Engineer: The target is the vertebrate protein VAC14 homolog.

Target sequence: MNTEKDLSPLTPTIVRSLNDKMYEKRKVAALEIEKLVREFVSQNNAPLVKCLIQVLSQEFALSLQPHSRKGGLIGLAACAIGLGKVRPLDTVGVDVSCPVMFALY

Starting minibinder: NPERLTEAAAEARARRLAERFSPEHQPAVLEALEFIIERSLALGYTLREFKEIPELALRLFAAVLSQ

Predicted structure:
């Protein structure tokens, strides 16, 4: 029996809004992602932050659907905002990089 | 005051940063950077705090959007 793809830690509601054609809906999802990142960081849960970034990158930003790509990038921006207040946690051992993170050219 | 984050300075920086990406990606990159600007202003970030957040975001964008 086929089941829906699990995009944890994103909830189905966040996923739908992040894929929406309207910027305002994608923005609402991005605000929720910022909250999730702050929560994971406060819990010292680097693995969940990394998982969230990987899902946003692989399932949204690299999607063939244009609105999903916009959702992926705004979601990654939300992660950067959530991490900005707690950068010491990033420097202590949280790896938020994708394997190709430094390939800009 | 060069230390204060203003909307105009932040938007000018966002446009310059978005130009580093291919034309088909620039609208999505700019939208994401505008979201960062809105959040930074709402959170009361200084100019210093604002500069570091787009740098992290751009690393993530470049890693994902590399050709």
């Amino acid at each position: 029996m086929n089941t829906e793809k699990d995009l944890s830690p994103l909830t189905p509601t966040i996923v739908r809004s992040l894929n929406d054609k309207m910027y305002e809906k994608r923005k609402v999802a991005a605000l929720e992602i910022e909250k999730l990142v702050r929560e994971f960081v406060s819990q010292n849960n680097a693995p969940l932050v990394k998982c969230l970034i990987q899902v946003l990158s692989q399932e949204f930003a690299l999607s063939l659907q244009p609105h999903s790509r916009k959702g992926g990038l705004i979601g990654l921006a939300a992660c950067a905002i959530g991490l900005g207040k707690v950068r010491p946690l990033d420097t202590v051992g949280v790896d938020v990089s994708c394997p190709v993170m430094f390939a800009l050219y | 005051n060069p230390e204060r984050l203003t909307e105009a300075a932040a938007e000018a920086r966002a446009r310059r940063l978005a130009e580093r990406f291919s034309p088909e990606h620039q609208p999505a990159v700019l939208e994401a950077l505008e979201f960062i600007i809105e959040r930074s202003l709402a959170l009361g970030y200084t100019l210093r705090e604002f500069k570091e957040i787009p740098e992290l975001a751009l690393r993530l964008f470049a890693a994902v959007l590399s050709q």

The structures and binding effects here are model predictions, and experiments might show something different.

What does Phe35Met/Ala57Trp/Leu60Arg/Ala63Glu do to the binder?

Analyst: It is predicted to bind much more weakly. Phe35, in helix 2, lies against the target's Lys27, Ala30, Leu31, Ile74, Ala78 and Ile81; methionine gives up Leu31 and Ile81 and picks up Ala77. In helix 3, Trp57 adds contacts, but Arg60 leaves the target's Leu76 and Glu63 finds no partner. The binder shifts, perhaps because its hydrophobic face no longer fits.

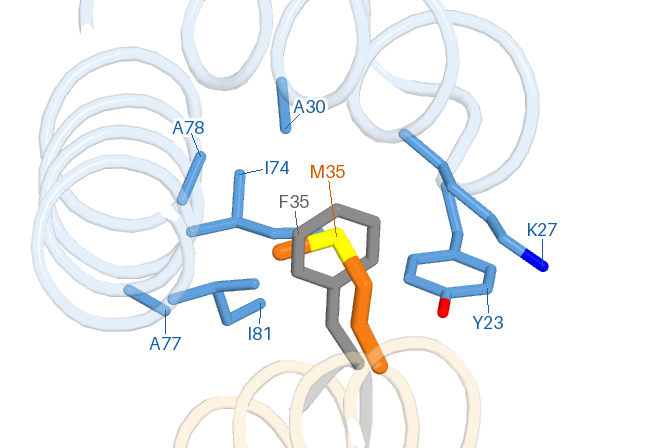
Phe35Met near the target's Lys27, Ala30 and Ile74, with the old side chain gray, the new one orange and target residues blue. These views use one predicted model apiece and draw its polar contacts as dashes; the discussion ignores those that don't recur across predictions.

Engineer: What about Ala32Asn/Glu52Gln?

Analyst: Predicted binding is far weaker. In helix 2, Asn32 keeps alanine's contact with the target's Leu73 and hydrogen-bonds to the Ile74 backbone, while Gln52 in helix 3 only grazes the target. The binder's Phe61 loses target Leu76. Position 32 may be too cramped for more than alanine.

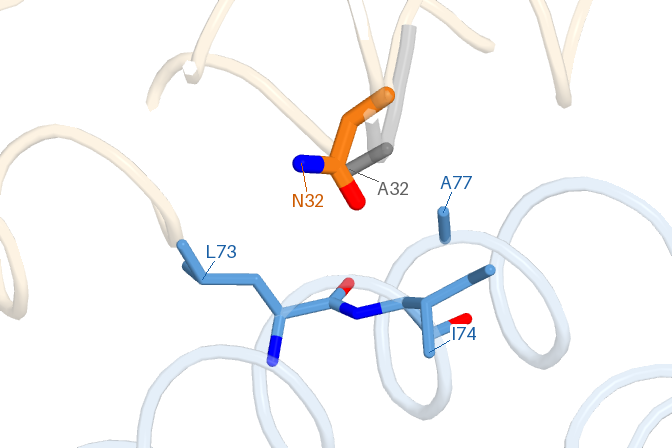
Ala32Asn beside the target's Leu73, Ile74 and Ala77.

Engineer: And Glu31Ala/Glu38Asn/Leu56Lys/Ala63Glu?

Analyst: This one is predicted to bind more weakly. Glu31 and Glu38, in helix 2, form salt bridges with the target's Arg26 and Lys27, and both are lost. Lys56, in helix 3, keeps leucine's contacts with target Ala80 and Leu83, so the missing charge pairs are the likelier cause.

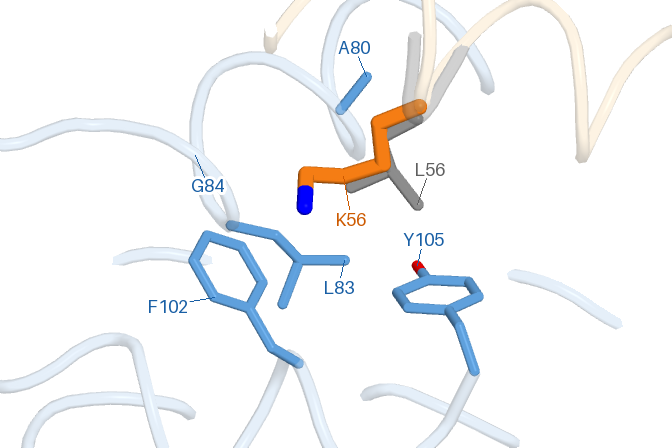
Leu56Lys near the target's Ala80 and Leu83, with the old binder laid onto the new pose.

Engineer: How does Ile36Leu/Arg39Ile/Leu56Met/Ala57Tyr fare?

Analyst: It is expected to bind much more weakly. In helix 2, Leu36 keeps the old contacts, but Ile39 cannot make arginine's salt bridge to the target's Glu34. Met56 trades target Leu83 for Leu89, and Tyr57 presses against Leu76 and Ala77 where alanine only brushed Ala80. Lost charge or added bulk could be responsible.

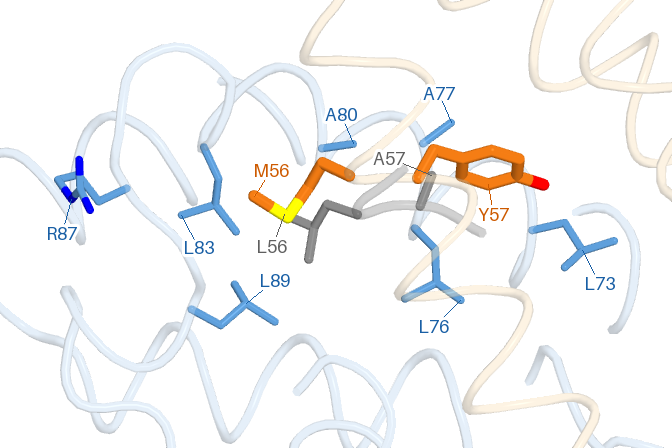
Leu56Met/Ala57Tyr with the target's Leu76, Ala77, Ala80 and Leu89.

Engineer: What happens with Ala32Tyr/Ile53Met?

Analyst: The prediction is much weaker binding. Tyr32 reaches the target's Ala77 as well as Leu73, and Met53 in helix 3 still touches Ala80 and Ile81. Yet the binder moves, its Leu56 and Leu65 losing target Leu83 and Leu73 respectively. The large ring may wedge the surfaces apart.

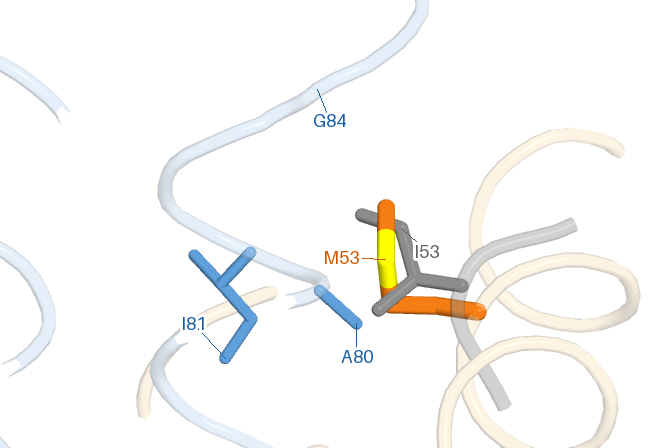
Ile53Met by the target's Ala80, Ile81 and Gly84.

Engineer: What does Glu31Asn/Arg39Ala/Leu56Tyr/Ala62Gly give?

Analyst: It is predicted to bind far more weakly, with no reliable placement on the target, so its contacts cannot be read. It removes the side chains that pair with the target's Arg26 and Glu34, and glycine may loosen helix 3.

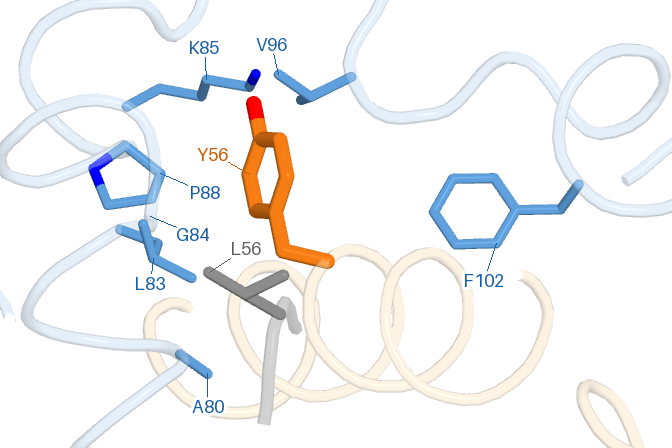
Leu56Tyr near the target's Ala80, Leu83 and Gly84.

Engineer: And Ile36Val/Leu56Arg?

Analyst: Predicted binding is about the same. The shorter Val36 keeps the target's Ile81 but loses Ala77. Arg56 retains leucine's packing, adds target Leu89, and hydrogen-bonds to the backbone of Ala80, Gly84 and Arg87. Its long stem and polar tip seem to suit this helix end, though the pair brings no net gain.

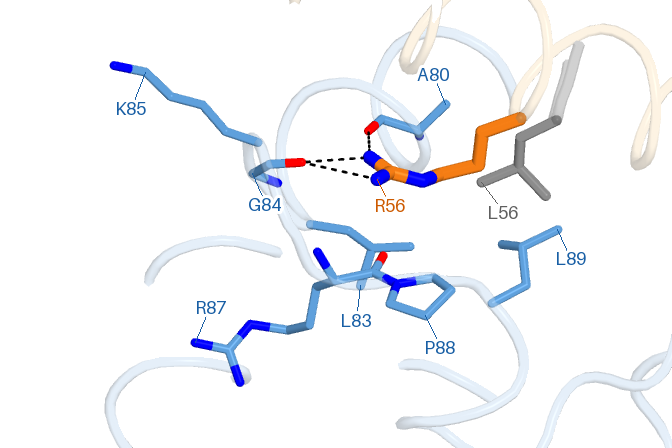
Leu56Arg with the target's Ala80, Gly84, Arg87 and Leu89.

Engineer: Does Arg20Trp/Leu65Tyr change anything?

Analyst: It is predicted to bind about as tightly as the starting design, still the current lead. Trp20, in helix 1, rests on the target's Val100 and Leu104, where arginine only skimmed Leu104. Tyr65, in helix 3, keeps target Leu73 and adds Leu62 and Ala61, with a backbone hydrogen bond to the latter. These extra contacts bring no evident benefit.

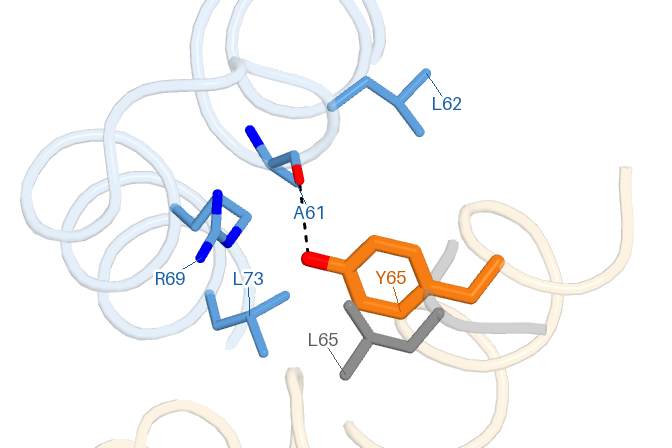
Leu65Tyr beside the target's Ala61, Leu62 and Leu73.

Engineer: What of Arg20Glu/Glu31Gln/Ala32Glu/Phe35Met?

Analyst: Much weaker binding is predicted, and the binder's position is uncertain. The mutations neutralize the partner of target Arg26, put a charge where Ala32 meets target Leu73, and remove the Phe35 ring. Any of these could contribute.

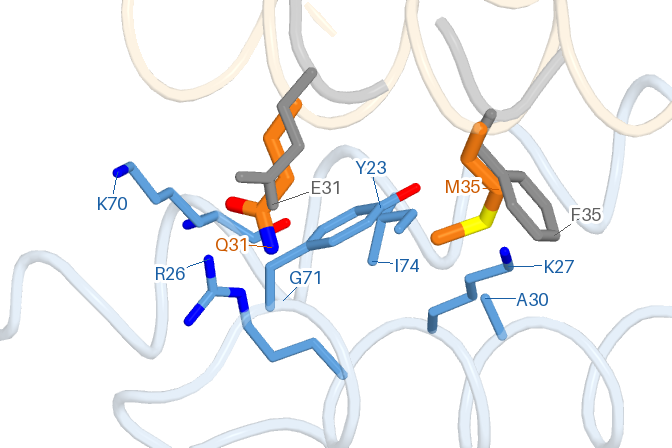
Phe35Met/Glu31Gln near the target's Tyr23, Arg26 and Lys27, with the variant laid onto the earlier design's pose.

Engineer: How about Ala32Leu/Ile36Glu?

Analyst: The pair is predicted to bind much more weakly. Both residues keep their neighbours, but Glu36 brings a charge against the target's nonpolar Ala77 and Ile81, which is probably costly. The binder shifts, and its Leu56 and Phe61 lose contacts. Again a larger residue 32 accompanies the loss, though never as the only mutation.

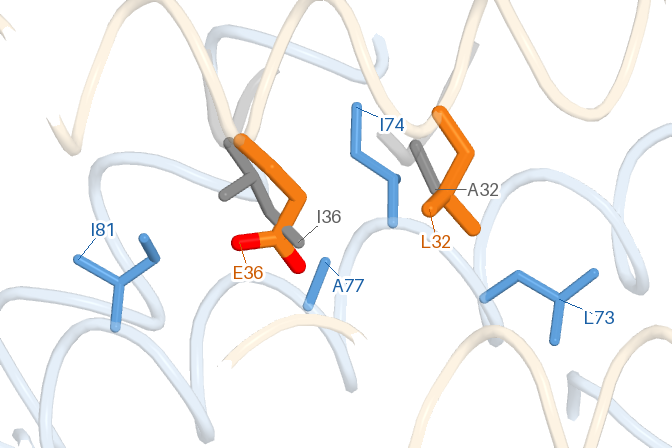
Ala32Leu/Ile36Glu against the target's Leu73, Ala77 and Ile81.

Engineer: And Ile53Thr/Ala63Gly?

Analyst: Modelled binding is essentially unchanged. Threonine, branched like isoleucine, still meets the target's Ala80 and Ile81, and Ala63 has only a glancing contact to lose. The current lead stays.

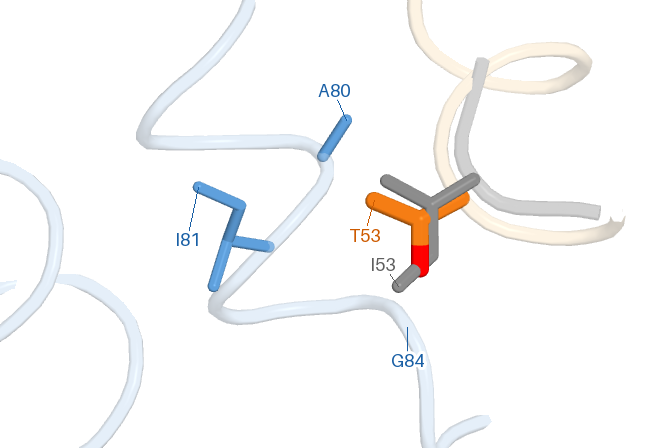
Ile53Thr near the target's Ala80 and Ile81.

Engineer: What does Arg13Phe/Leu43Lys do?

Analyst: It is predicted to bind more tightly and becomes the current lead. Leu43, in helix 2, hardly reaches the target, whereas lysine forms a salt bridge with target Glu34, despite the positive Arg38 nearby. Position 13, in helix 1, has no lasting target contact before or after. The bridge is a plausible cause, but an indirect effect of Phe13 cannot be excluded.

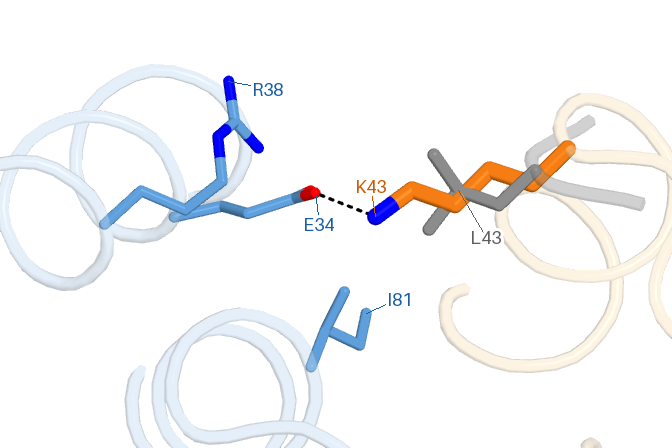
Leu43Lys with the target's Glu34 and Arg38.

Engineer: On that background, what about Ala28Asp/Phe61Trp?

Analyst: It is expected to bind about as tightly, so neither mutation is kept. In helix 2, Ala28 touches the target's Lys70, and aspartate forms salt bridges with both Lys70 and Arg69. Trp61, in helix 3, keeps target Leu73 and Leu76, adding Ala77 and a hydrogen bond to the Leu73 backbone. The binder's Glu38 loses a hydrogen bond to target Tyr23, which may offset the gains.

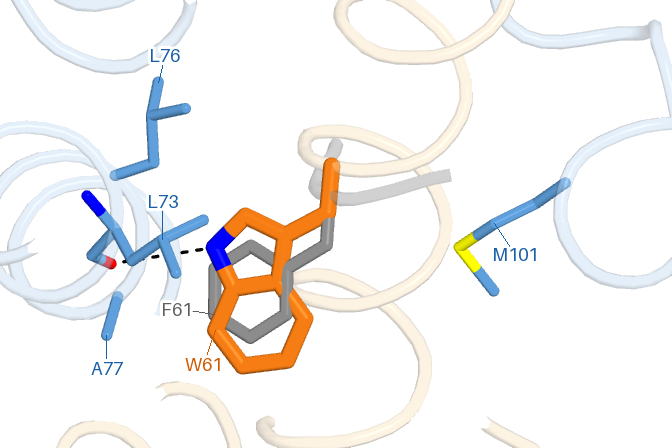
Phe61Trp against the target's Leu73, Leu76 and Ala77.

Engineer: And Phe35Tyr/Leu56Ile?

Analyst: Predicted binding stays level with the current lead. Tyr35 preserves all the ring's packing and hydrogen-bonds to the target's Glu34 and the backbone of Ala30 and Leu31. Ile56 holds target Ala80 and Leu89 but loses Leu83. The aromatic ring seems to matter more than the added hydroxyl.

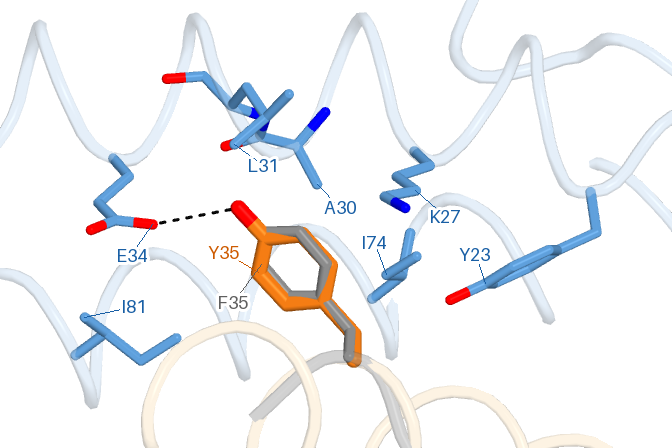
Phe35Tyr among the target's Lys27, Ala30, Leu31 and Glu34.

Engineer: What follows from Ala28Pro/Val29Pro/Glu34Thr/Phe35Val?

Analyst: It is predicted to bind far more weakly, without a dependable binding arrangement. All four mutations lie in the binder's helix 2. Adjacent prolines probably distort it, and valine is likely too small to fill the site of Phe35.

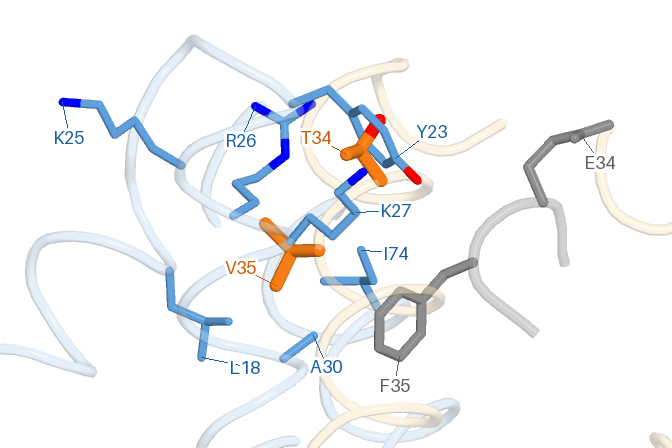
Phe35Val/Glu34Thr near the target's Lys27, Ala30 and Ile74, with the variant laid onto the earlier design's pose.

Engineer: How does Leu33Phe/Tyr45Ala/Ile53Thr/Leu56Arg compare?

Analyst: It is predicted to bind more tightly and becomes the current lead. Arg56 keeps the target's Ala80 and Leu89, trading Leu83 for Gly84 and a hydrogen bond to its backbone. Thr53 retains only target Ile81. Phe33 in helix 2 and Ala45 in the following loop make no stable target contact. The binder's Ala28, Leu60 and Val64 gain target Leu73, Val94 and Leu76 respectively, while Lys43 loses its salt bridge. Thr53 and Arg56 each appeared earlier without a net gain, so no single mutation can take the credit.

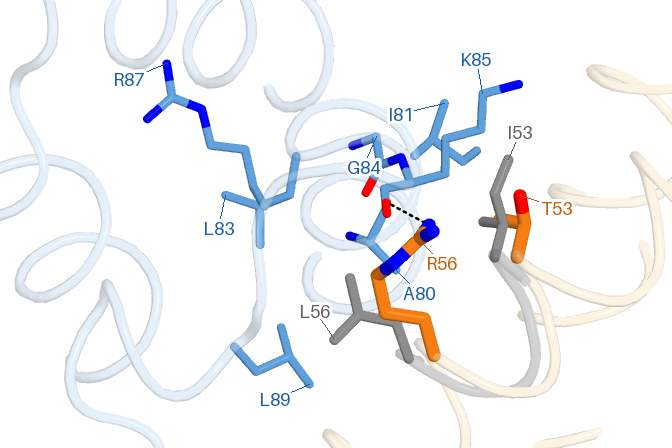
Leu56Arg/Ile53Thr with the target's Ala80, Ile81, Gly84 and Leu89.

Engineer: Which design is best overall?

Analyst: The one from that step, carrying Arg13Phe/Leu33Phe/Leu43Lys/Tyr45Ala/Ile53Thr/Leu56Arg. It is predicted to bind much more tightly than the start, with a confidently modelled interface.

Its sequence is: NPERLTEAAAEAFARRLAERFSPEHQPAVLEAFEFIIERSLAKGATLREFKETPERALRLFAAVLSQ

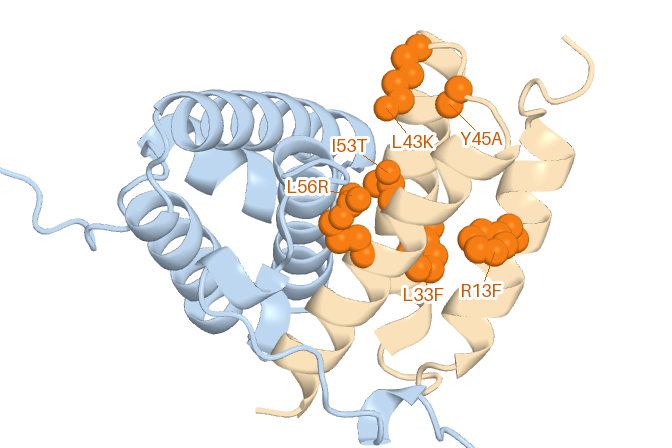
The whole final complex, with the target pale blue, the binder pale orange and side chains that differ from the start as orange spheres.

Engineer: What does this target want from a binder?

Analyst: The predictions favor a hydrophobic face on binder helices 2 and 3, covering the target's Leu73, Leu76, Ala77 and Ile81. That means phenylalanine or tyrosine at binder position 35, an aromatic at 61, alanine at 32, and aliphatic residues at 36, 60 and 64. Around this face, they favor keeping the binder's Glu31, Glu38 and Arg39 opposite the target's Arg26, Lys27 and Glu34. Position 53 accepts threonine, and 56 accommodates an arginine that reaches the target backbone at Gly84.

Because the mutations come in groups, the cautions are inferences. The predictions disfavor bulk at binder positions 32 and 57, charge at 36 or 60, prolines in helix 2, and losing either the ring at 35 or those three salt bridges.